Shaping an antibody interface against an EthD domain-containing protein

The target, a bacterial EthD domain-containing protein: MTVYRLTVLYGHPKDPKAFDEYYETVHLPLARKMEGFTGWTIGKCEPLVAGDVPPYYMVVGLYAETRERIEEILATPAGQAAVADVPNFATGGAWFTYHEEKVEVPLTLG

The starting antibody Fv: VH: EVQLQESGAELMKPGASVKISCKATGYDFEFFFTEWIKQRPGHSLEWIGEILAILGLRYYNEKVKGKVTFTADASSNTAYMQLSSLTSEDSAVYYCARLQGGTFYWGQGTTLTVSS VL: DIELTQSPATLSVTPGDSVSLSCRASQSVGNYLHWYQQKSHESPRLLIKYANQLESGIPSRFSGSGSGTDFTLSINSVETEDFGVYFCQQNDALPLTFGGGTKLDIK

Co-folded model of the target and the binder:
Amino acid sequence: MTVYRLTVLYGHPKDPKAFDEYYETVHLPLARKMEGFTGWTIGKCEPLVAGDVPPYYMVVGLYAETRERIEEILATPAGQAAVADVPNFATGGAWFTYHEEKVEVPLTLG
Amino acid sequence: EVQLQESGAELMKPGASVKISCKATGYDFEFFFTEWIKQRPGHSLEWIGEILAILGLRYYNEKVKGKVTFTADASSNTAYMQLSSLTSEDSAVYYCARLQGGTFYWGQGTTLTVSS
Amino acid sequence: DIELTQSPATLSVTPGDSVSLSCRASQSVGNYLHWYQQKSHESPRLLIKYANQLESGIPSRFSGSGSGTDFTLSINSVETEDFGVYFCQQNDALPLTFGGGTKLDIK
């Protein structure tokens, strides 16, 4: 079983408190207007050892059945607005990559 | 200040290819769709397609299938449109535009004349 | 494709007249309908966004109304600088499409 994912990696921002506040109160409301993803995950990166700095600040996953479906969603007015907003908060940079994922063990949510 | 500056007028022979540039200033163009629009004399505007460089997204109008290729150079903040196998029907003004908030903010246009 | 049909094709008026230009979509576009003005040998200029929101710097004699499939651009007391071609554009769905335009001519 496979799924398709767009991964967004955010680098460490100049002001993490400002990043978090903007992302939650401004960016996410814009981005949530996008419809059609089969999954959407957001995770703050944690260090392997307490006190260390992980390579990235935050990771986002956007899932659909195909790359073409993800691209269709991003081409909508909501998708355009979401991508255009990234420079307003991603002061540590943002990286994007597409990949197909083989599901070895299904995610179980409790 | 947001500006789009297109390459200058082109006079081309049938069968050739041409690459029109669209240089953006005042914003990080790769996070915005760049639109390409054709206008032949006496005709309305025709949407050619769009590119979103940061995500590698290129969408072409079916009517231009095989005619047009979009590329971009992030280091120079420039988008490109290549037209191949030129004919007289490709003679037109070509606009690039920034898509923001669902609307277009236009470059000055590039006039392409294809004649023998 | 969403077809945008503009009427009339040409409208001849005297400065000072008030006019209305029509744009009809072949299916609902909600409020994702925008109006542009194009003068001879110039690139288009945005007038109205999202059916009824006046773009900054555009004179208040321009206004927009409508939603869904039927849209109107109104110009109260046309001035000599307003002559040119007006067209609508939708971005509800790909491919993005434009209307055929309405030419506003001096009578």

The site spans a helical stretch of the target from Arg67 to Pro87, together with the strand residues Leu6, Phe96 and Tyr98. The heavy chain makes most of the starting contacts. Antibody residues carry the prefix H: or L: and are numbered sequentially along each chain, while target residues have no prefix. All structures and effects on binding here come from computation, not experiment. Each round alters the template, the best design so far, and is compared with it.

What does H:Leu57→Ile do in CDR-H2, where the leucine rests against Glu71? The design ranks far higher and becomes the template. Isoleucine keeps Glu71 and also reaches Leu74, while nearby H:Leu55 gains a Leu74 contact and a backbone hydrogen bond to Tyr98. Moving the side-chain branch closer to the backbone probably seats the loop better.

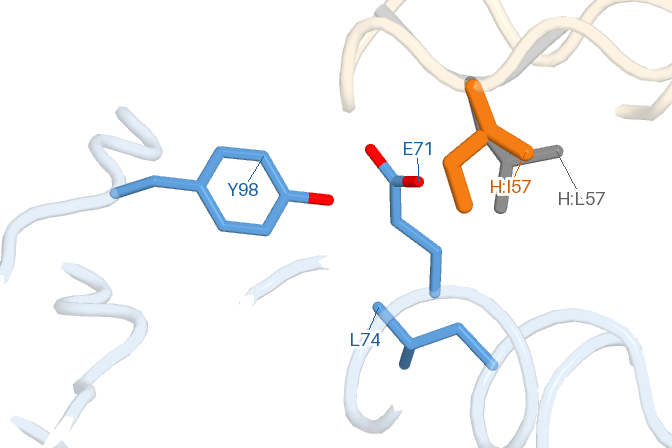
H:Leu57→Ile beside Glu71, Leu74 and Tyr98, with the old side chain in gray, the new one in orange and target residues in blue. The close-ups each come from a single predicted structure, whose polar contacts are dashed; the text counts only contacts that most of the models share.

How does H:Phe33→Lys fare, replacing a ring that lies on Ala75 and Gln80? Predicted binding is much weaker, and the template stays. The complex can no longer be modelled with confidence. A flexible, charged chain is probably a poor substitute for a broad nonpolar face.

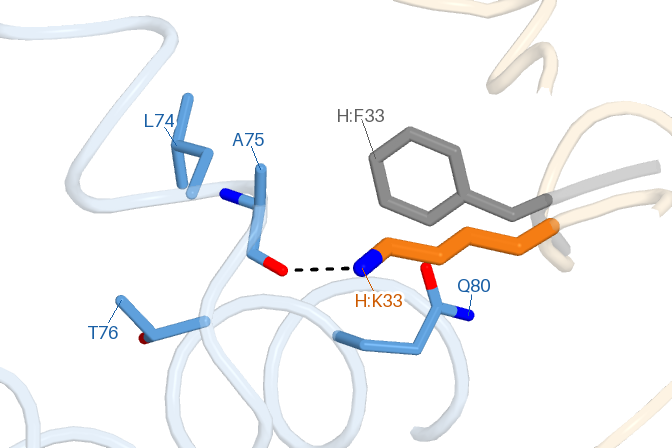
H:Phe33→Lys with Leu74, Ala75, Thr76 and Gln80.

What follows from H:Phe31→Val/H:Gly56→Tyr, when the phenylalanine covers Val83, Val86, Pro87 and Phe96 and the glycine only grazes Arg67 and Glu71? The pair ranks far lower and is dropped. Valine retains only Val83 and Pro87, and tyrosine adds no firm contact. H:Leu55 also loses Leu74, Val83 and its bond to Tyr98. An underfilled hydrophobic patch, a loop strained by losing glycine, or both could be responsible.

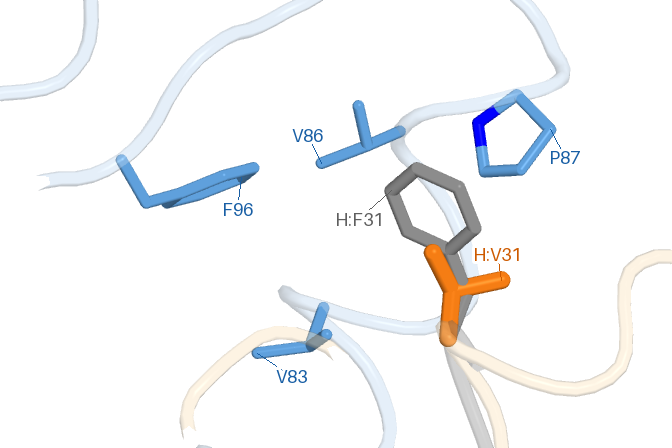
H:Phe31→Val with Val83, Val86, Pro87 and Phe96.

Consider H:Phe31→His/H:Tyr59→Trp: what happens when that same phenylalanine changes along with a tyrosine that hydrogen-bonds to the backbone of Glu71 and Glu72? Predicted binding is far weaker, so neither is kept. No reliable binding arrangement emerges. Histidine is more polar than the patch it would face, and tryptophan lacks tyrosine's hydroxyl, so either may contribute.

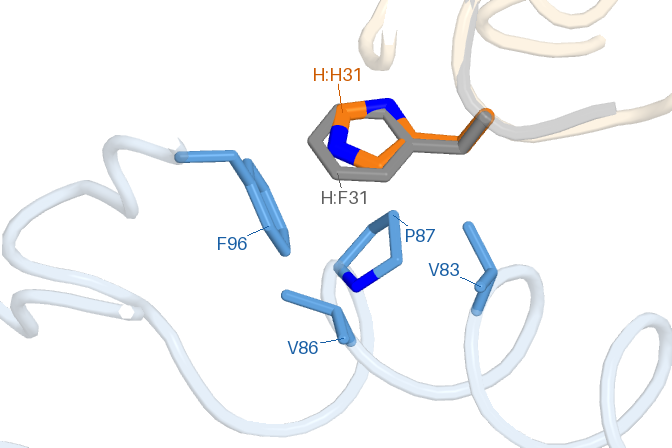
H:Phe31→His with Val83, Val86, Pro87 and Phe96.

What is the effect of H:Leu55→Phe, where leucine nestles among Leu6, Leu74, Val83 and Phe96 and bonds to Tyr98 through its backbone? This design ranks far below the template. Phenylalanine touches the same hydrophobic residues, but the hydrogen bond disappears. The larger ring probably displaces the backbone, which suggests that shape matters here as well as nonpolar character.

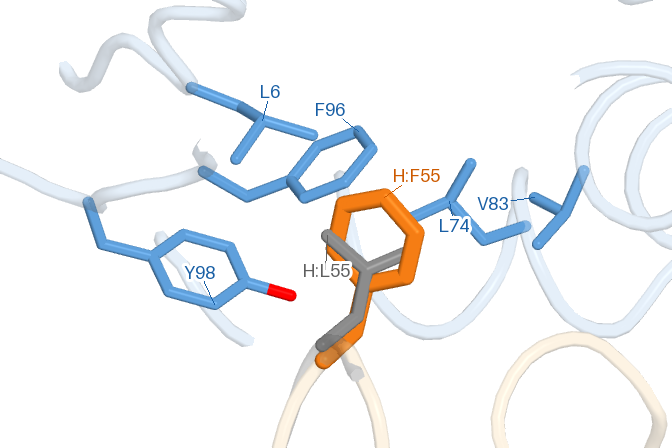
H:Leu55→Phe with Leu6, Leu74, Val83, Phe96 and Tyr98.

How about H:Phe31→Ile/H:Ile54→Val/H:Tyr59→Ile, which alters the ring on the Val83 patch, an isoleucine against Phe96 and the tyrosine bonded to Glu71 and Glu72? Predicted binding is again much weaker, and the template is unchanged. The antibody's placement becomes uncertain. Every side chain shrinks and the hydroxyl goes, so lost packing and hydrogen bonding are plausible causes, though their shares are unknown.

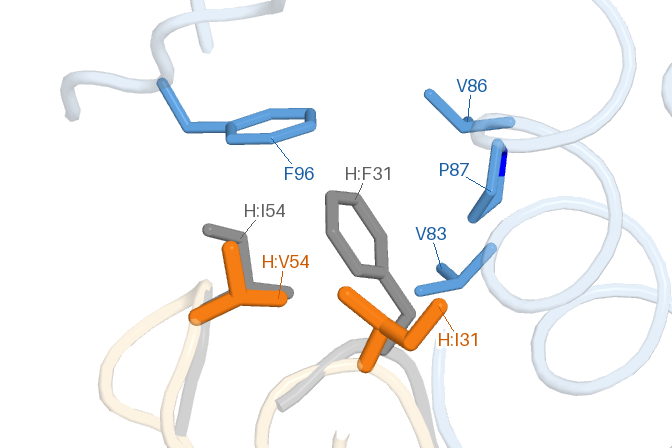
H:Phe31→Ile/H:Ile54→Val with Val83, Val86, Pro87 and Phe96.

Where does H:Phe32→Arg/H:Leu99→Ala lead, given that the phenylalanine touches Ala84 and the leucine touches Gln80? It ranks higher, and both substitutions enter the template. Arginine still lies against Ala84, alanine only brushes Gln80, and H:Asp28 now meets Pro87. A smaller residue at H:99 may let the loops settle differently, but neither substitution can be credited alone.

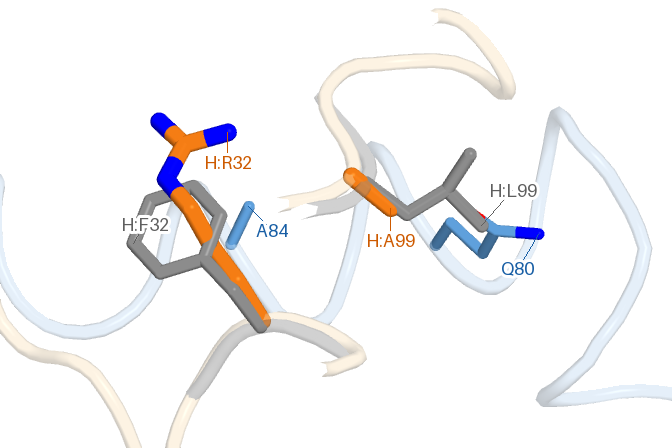
H:Phe32→Arg/H:Leu99→Ala with Gln80 and Ala84.

What comes of H:Asp28→Pro/H:Arg32→Tyr/H:Gly101→Ala, with the aspartate on Pro87, the arginine on Ala84 and the glycine just reaching Gln80? Predicted binding is stronger, and the set is carried forward. Proline and tyrosine keep their predecessors' partners, alanine skims Pro77, Gln80 and Ala81, and the backbone of H:Gly102 gains a hydrogen bond to Gln80. Uncharged rings may suit Pro87 and Ala84, and proline and alanine may stiffen their loops.

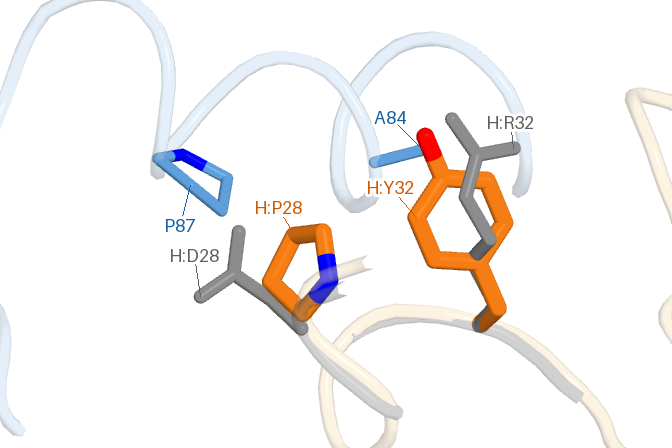
H:Asp28→Pro/H:Arg32→Tyr with Ala84 and Pro87.

What does H:Arg58→Ile/L:Tyr32→Leu/L:Asn91→Ala bring, when the arginine has no lasting target contact, the tyrosine rests on Pro77 and the asparagine only grazes it? The design ranks higher and takes over as template. Each new residue relates to the target much as the old one did, while H:Ala101 now sits against Pro77 and H:Leu55 loses Leu74. Smaller nonpolar neighbours may accommodate Pro77 better, but the contacts do not clearly explain the gain.

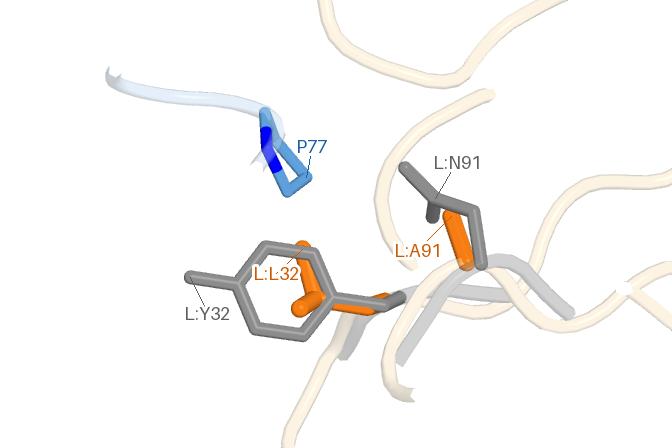
L:Tyr32→Leu/L:Asn91→Ala with Pro77.

How does the antibody respond to H:Tyr32→Phe/H:Leu55→Tyr/H:Ile57→Val, which changes the Ala84 contact, the leucine bonded to Tyr98 and the isoleucine on Glu71 and Leu74? It ranks far lower, and the set is discarded. The model finds no dependable pose. Given the earlier phenylalanine result, a ring at H:55 is a reasonable suspect, although the other substitutions may contribute.

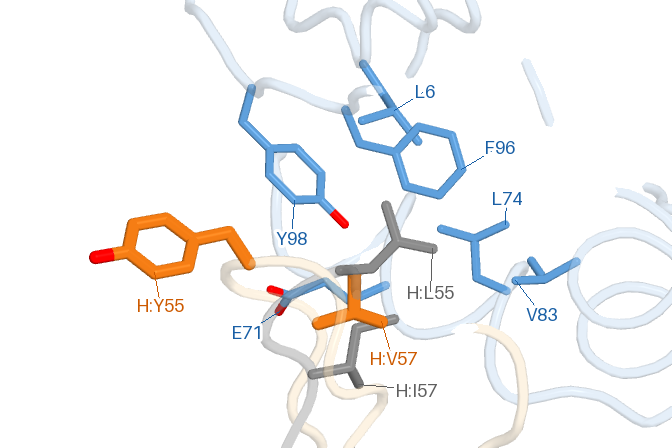
H:Leu55→Tyr/H:Ile57→Val with Leu6, Glu71, Leu74, Val83, Phe96 and Tyr98.

What happens with H:Ala101→His, where alanine now lies on Pro77 and makes its own backbone hydrogen bond to Gln80? Predicted binding is weaker, so alanine stays. Histidine touches Ala81 but gives up both of those interactions. Its ring seems too bulky for such a close approach to the helix.

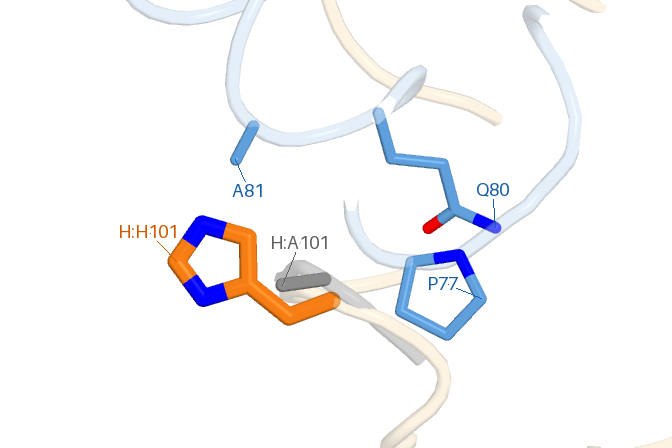
H:Ala101→His with Pro77, Gln80 and Ala81.

And H:Pro28→Trp/H:Phe33→Leu/H:Ala101→Lys, replacing the proline on Pro87, the ring on Ala75 and Gln80, and the alanine on Pro77? The combination ranks much lower and is set aside. No trustworthy complex is predicted. Losing the H:33 ring and enlarging H:101 both echo earlier setbacks, but this round cannot separate them from the tryptophan.

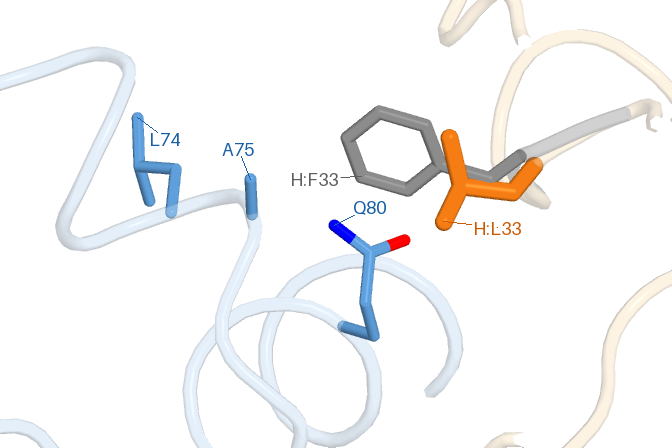
H:Phe33→Leu with Leu74, Ala75 and Gln80.

What results from H:Tyr32→Asn/H:Leu52→Arg, whose original residues lean on Ala84 and Val83 respectively? Predicted binding is far weaker, and the template holds. The docking arrangement is too uncertain to read. Placing a charge against Val83 is probably costly, and asparagine may be too short to cover Ala84.

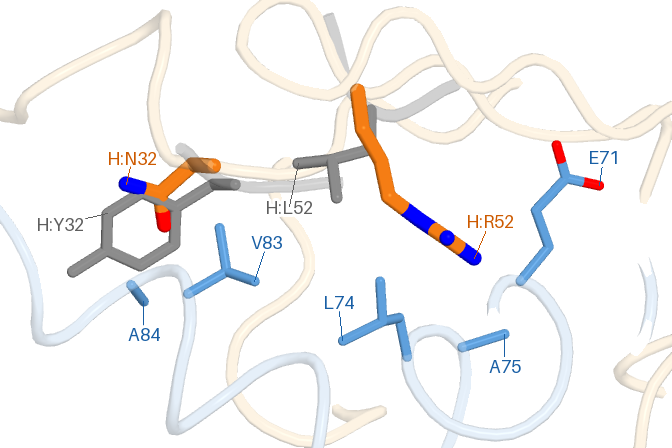
H:Leu52→Arg/H:Tyr32→Asn with Glu71, Leu74, Ala75, Val83 and Ala84.

What does H:Tyr32→Trp do by itself at the Ala84 contact? It ranks lower, and tyrosine remains. Tryptophan still touches Ala84, but H:Tyr59 loses a contact with Ala75. The wider ring may tilt the antibody enough to loosen another part of the interface.

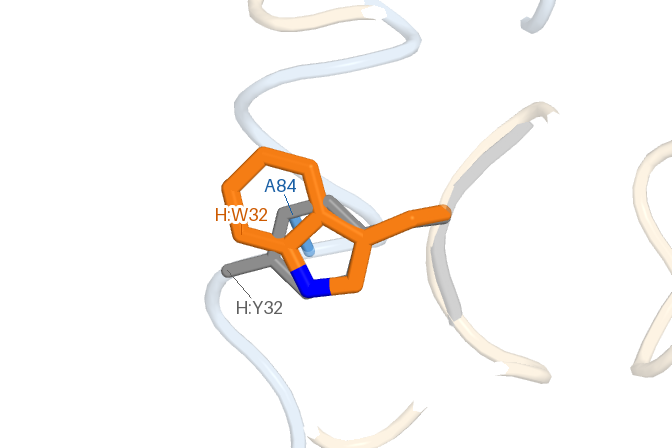
H:Tyr32→Trp with Ala84.

How does H:Leu55→Phe/H:Gly102→Leu turn out, where the leucine contacts Leu6, Val83 and Phe96, and the two backbones bond to Tyr98 and Gln80 respectively? Predicted binding is much weaker, so the pair is not adopted. Phenylalanine adds Leu74 and the new leucine reaches Pro77, yet both hydrogen bonds vanish. The extra bulk apparently costs more in backbone fit than it returns in packing.

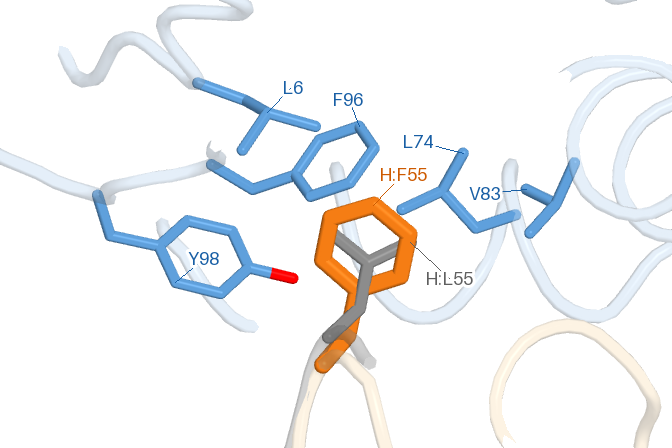
H:Leu55→Phe with Leu6, Leu74, Val83, Phe96 and Tyr98.

The best design overall is the one from the ninth round: VH: EVQLQESGAELMKPGASVKISCKATGYPFEFYFTEWIKQRPGHSLEWIGEILAILGIIYYNEKVKGKVTFTADASSNTAYMQLSSLTSEDSAVYYCARAQAGTFYWGQGTTLTVSS VL: DIELTQSPATLSVTPGDSVSLSCRASQSVGNLLHWYQQKSHESPRLLIKYANQLESGIPSRFSGSGSGTDFTLSINSVETEDFGVYFCQQADALPLTFGGGTKLDIK

It ranks far higher than the start, and its interface is predicted with confidence. It carries H:Asp28→Pro/H:Phe32→Tyr/H:Leu57→Ile/H:Arg58→Ile/H:Leu99→Ala/H:Gly101→Ala/L:Tyr32→Leu/L:Asn91→Ala.

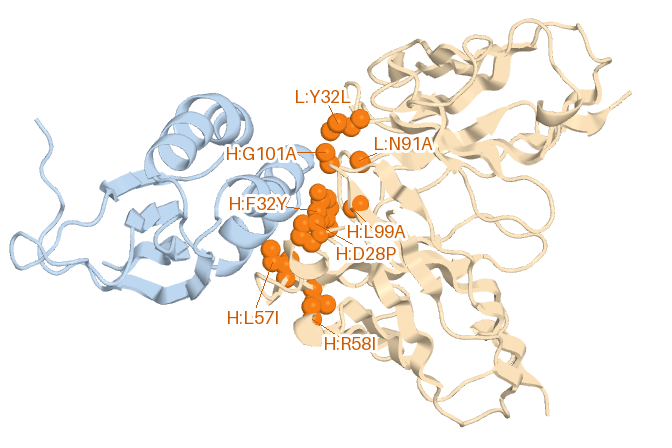
The whole final complex, with the target in pale blue, the antibody in pale orange and side chains that differ from the start as orange spheres.

For this target, the predictions favor closely fitted nonpolar side chains that leave hydrogen bonds intact. The patch formed by Leu6, Val83, Val86, Pro87 and Phe96 is served by the ring of H:Phe31 and the aliphatic H:Leu52, H:Ile54 and H:Leu55, with H:Pro28 at its edge. Along the helices, the favored residues are isoleucine at H:57 against Glu71 and Leu74, phenylalanine at H:33 on Ala75 and Gln80, and tyrosine at H:59 for the backbone of Glu71 and Glu72. Near Pro77 and Gln80, the best design keeps H:101 and H:102 small and places leucine at L:32. Ala84 accepts several partners at H:32, with tyrosine preferred over tryptophan.

The predictions argue most directly against a ring at H:55, lysine at H:33 and a bulky residue at H:101. They also discourage replacing H:Phe31 or H:Tyr59 and putting a charge at H:52, though that evidence comes only from combined substitutions. Added bulk is disfavored wherever it costs the backbone hydrogen bonds to Tyr98 or Gln80.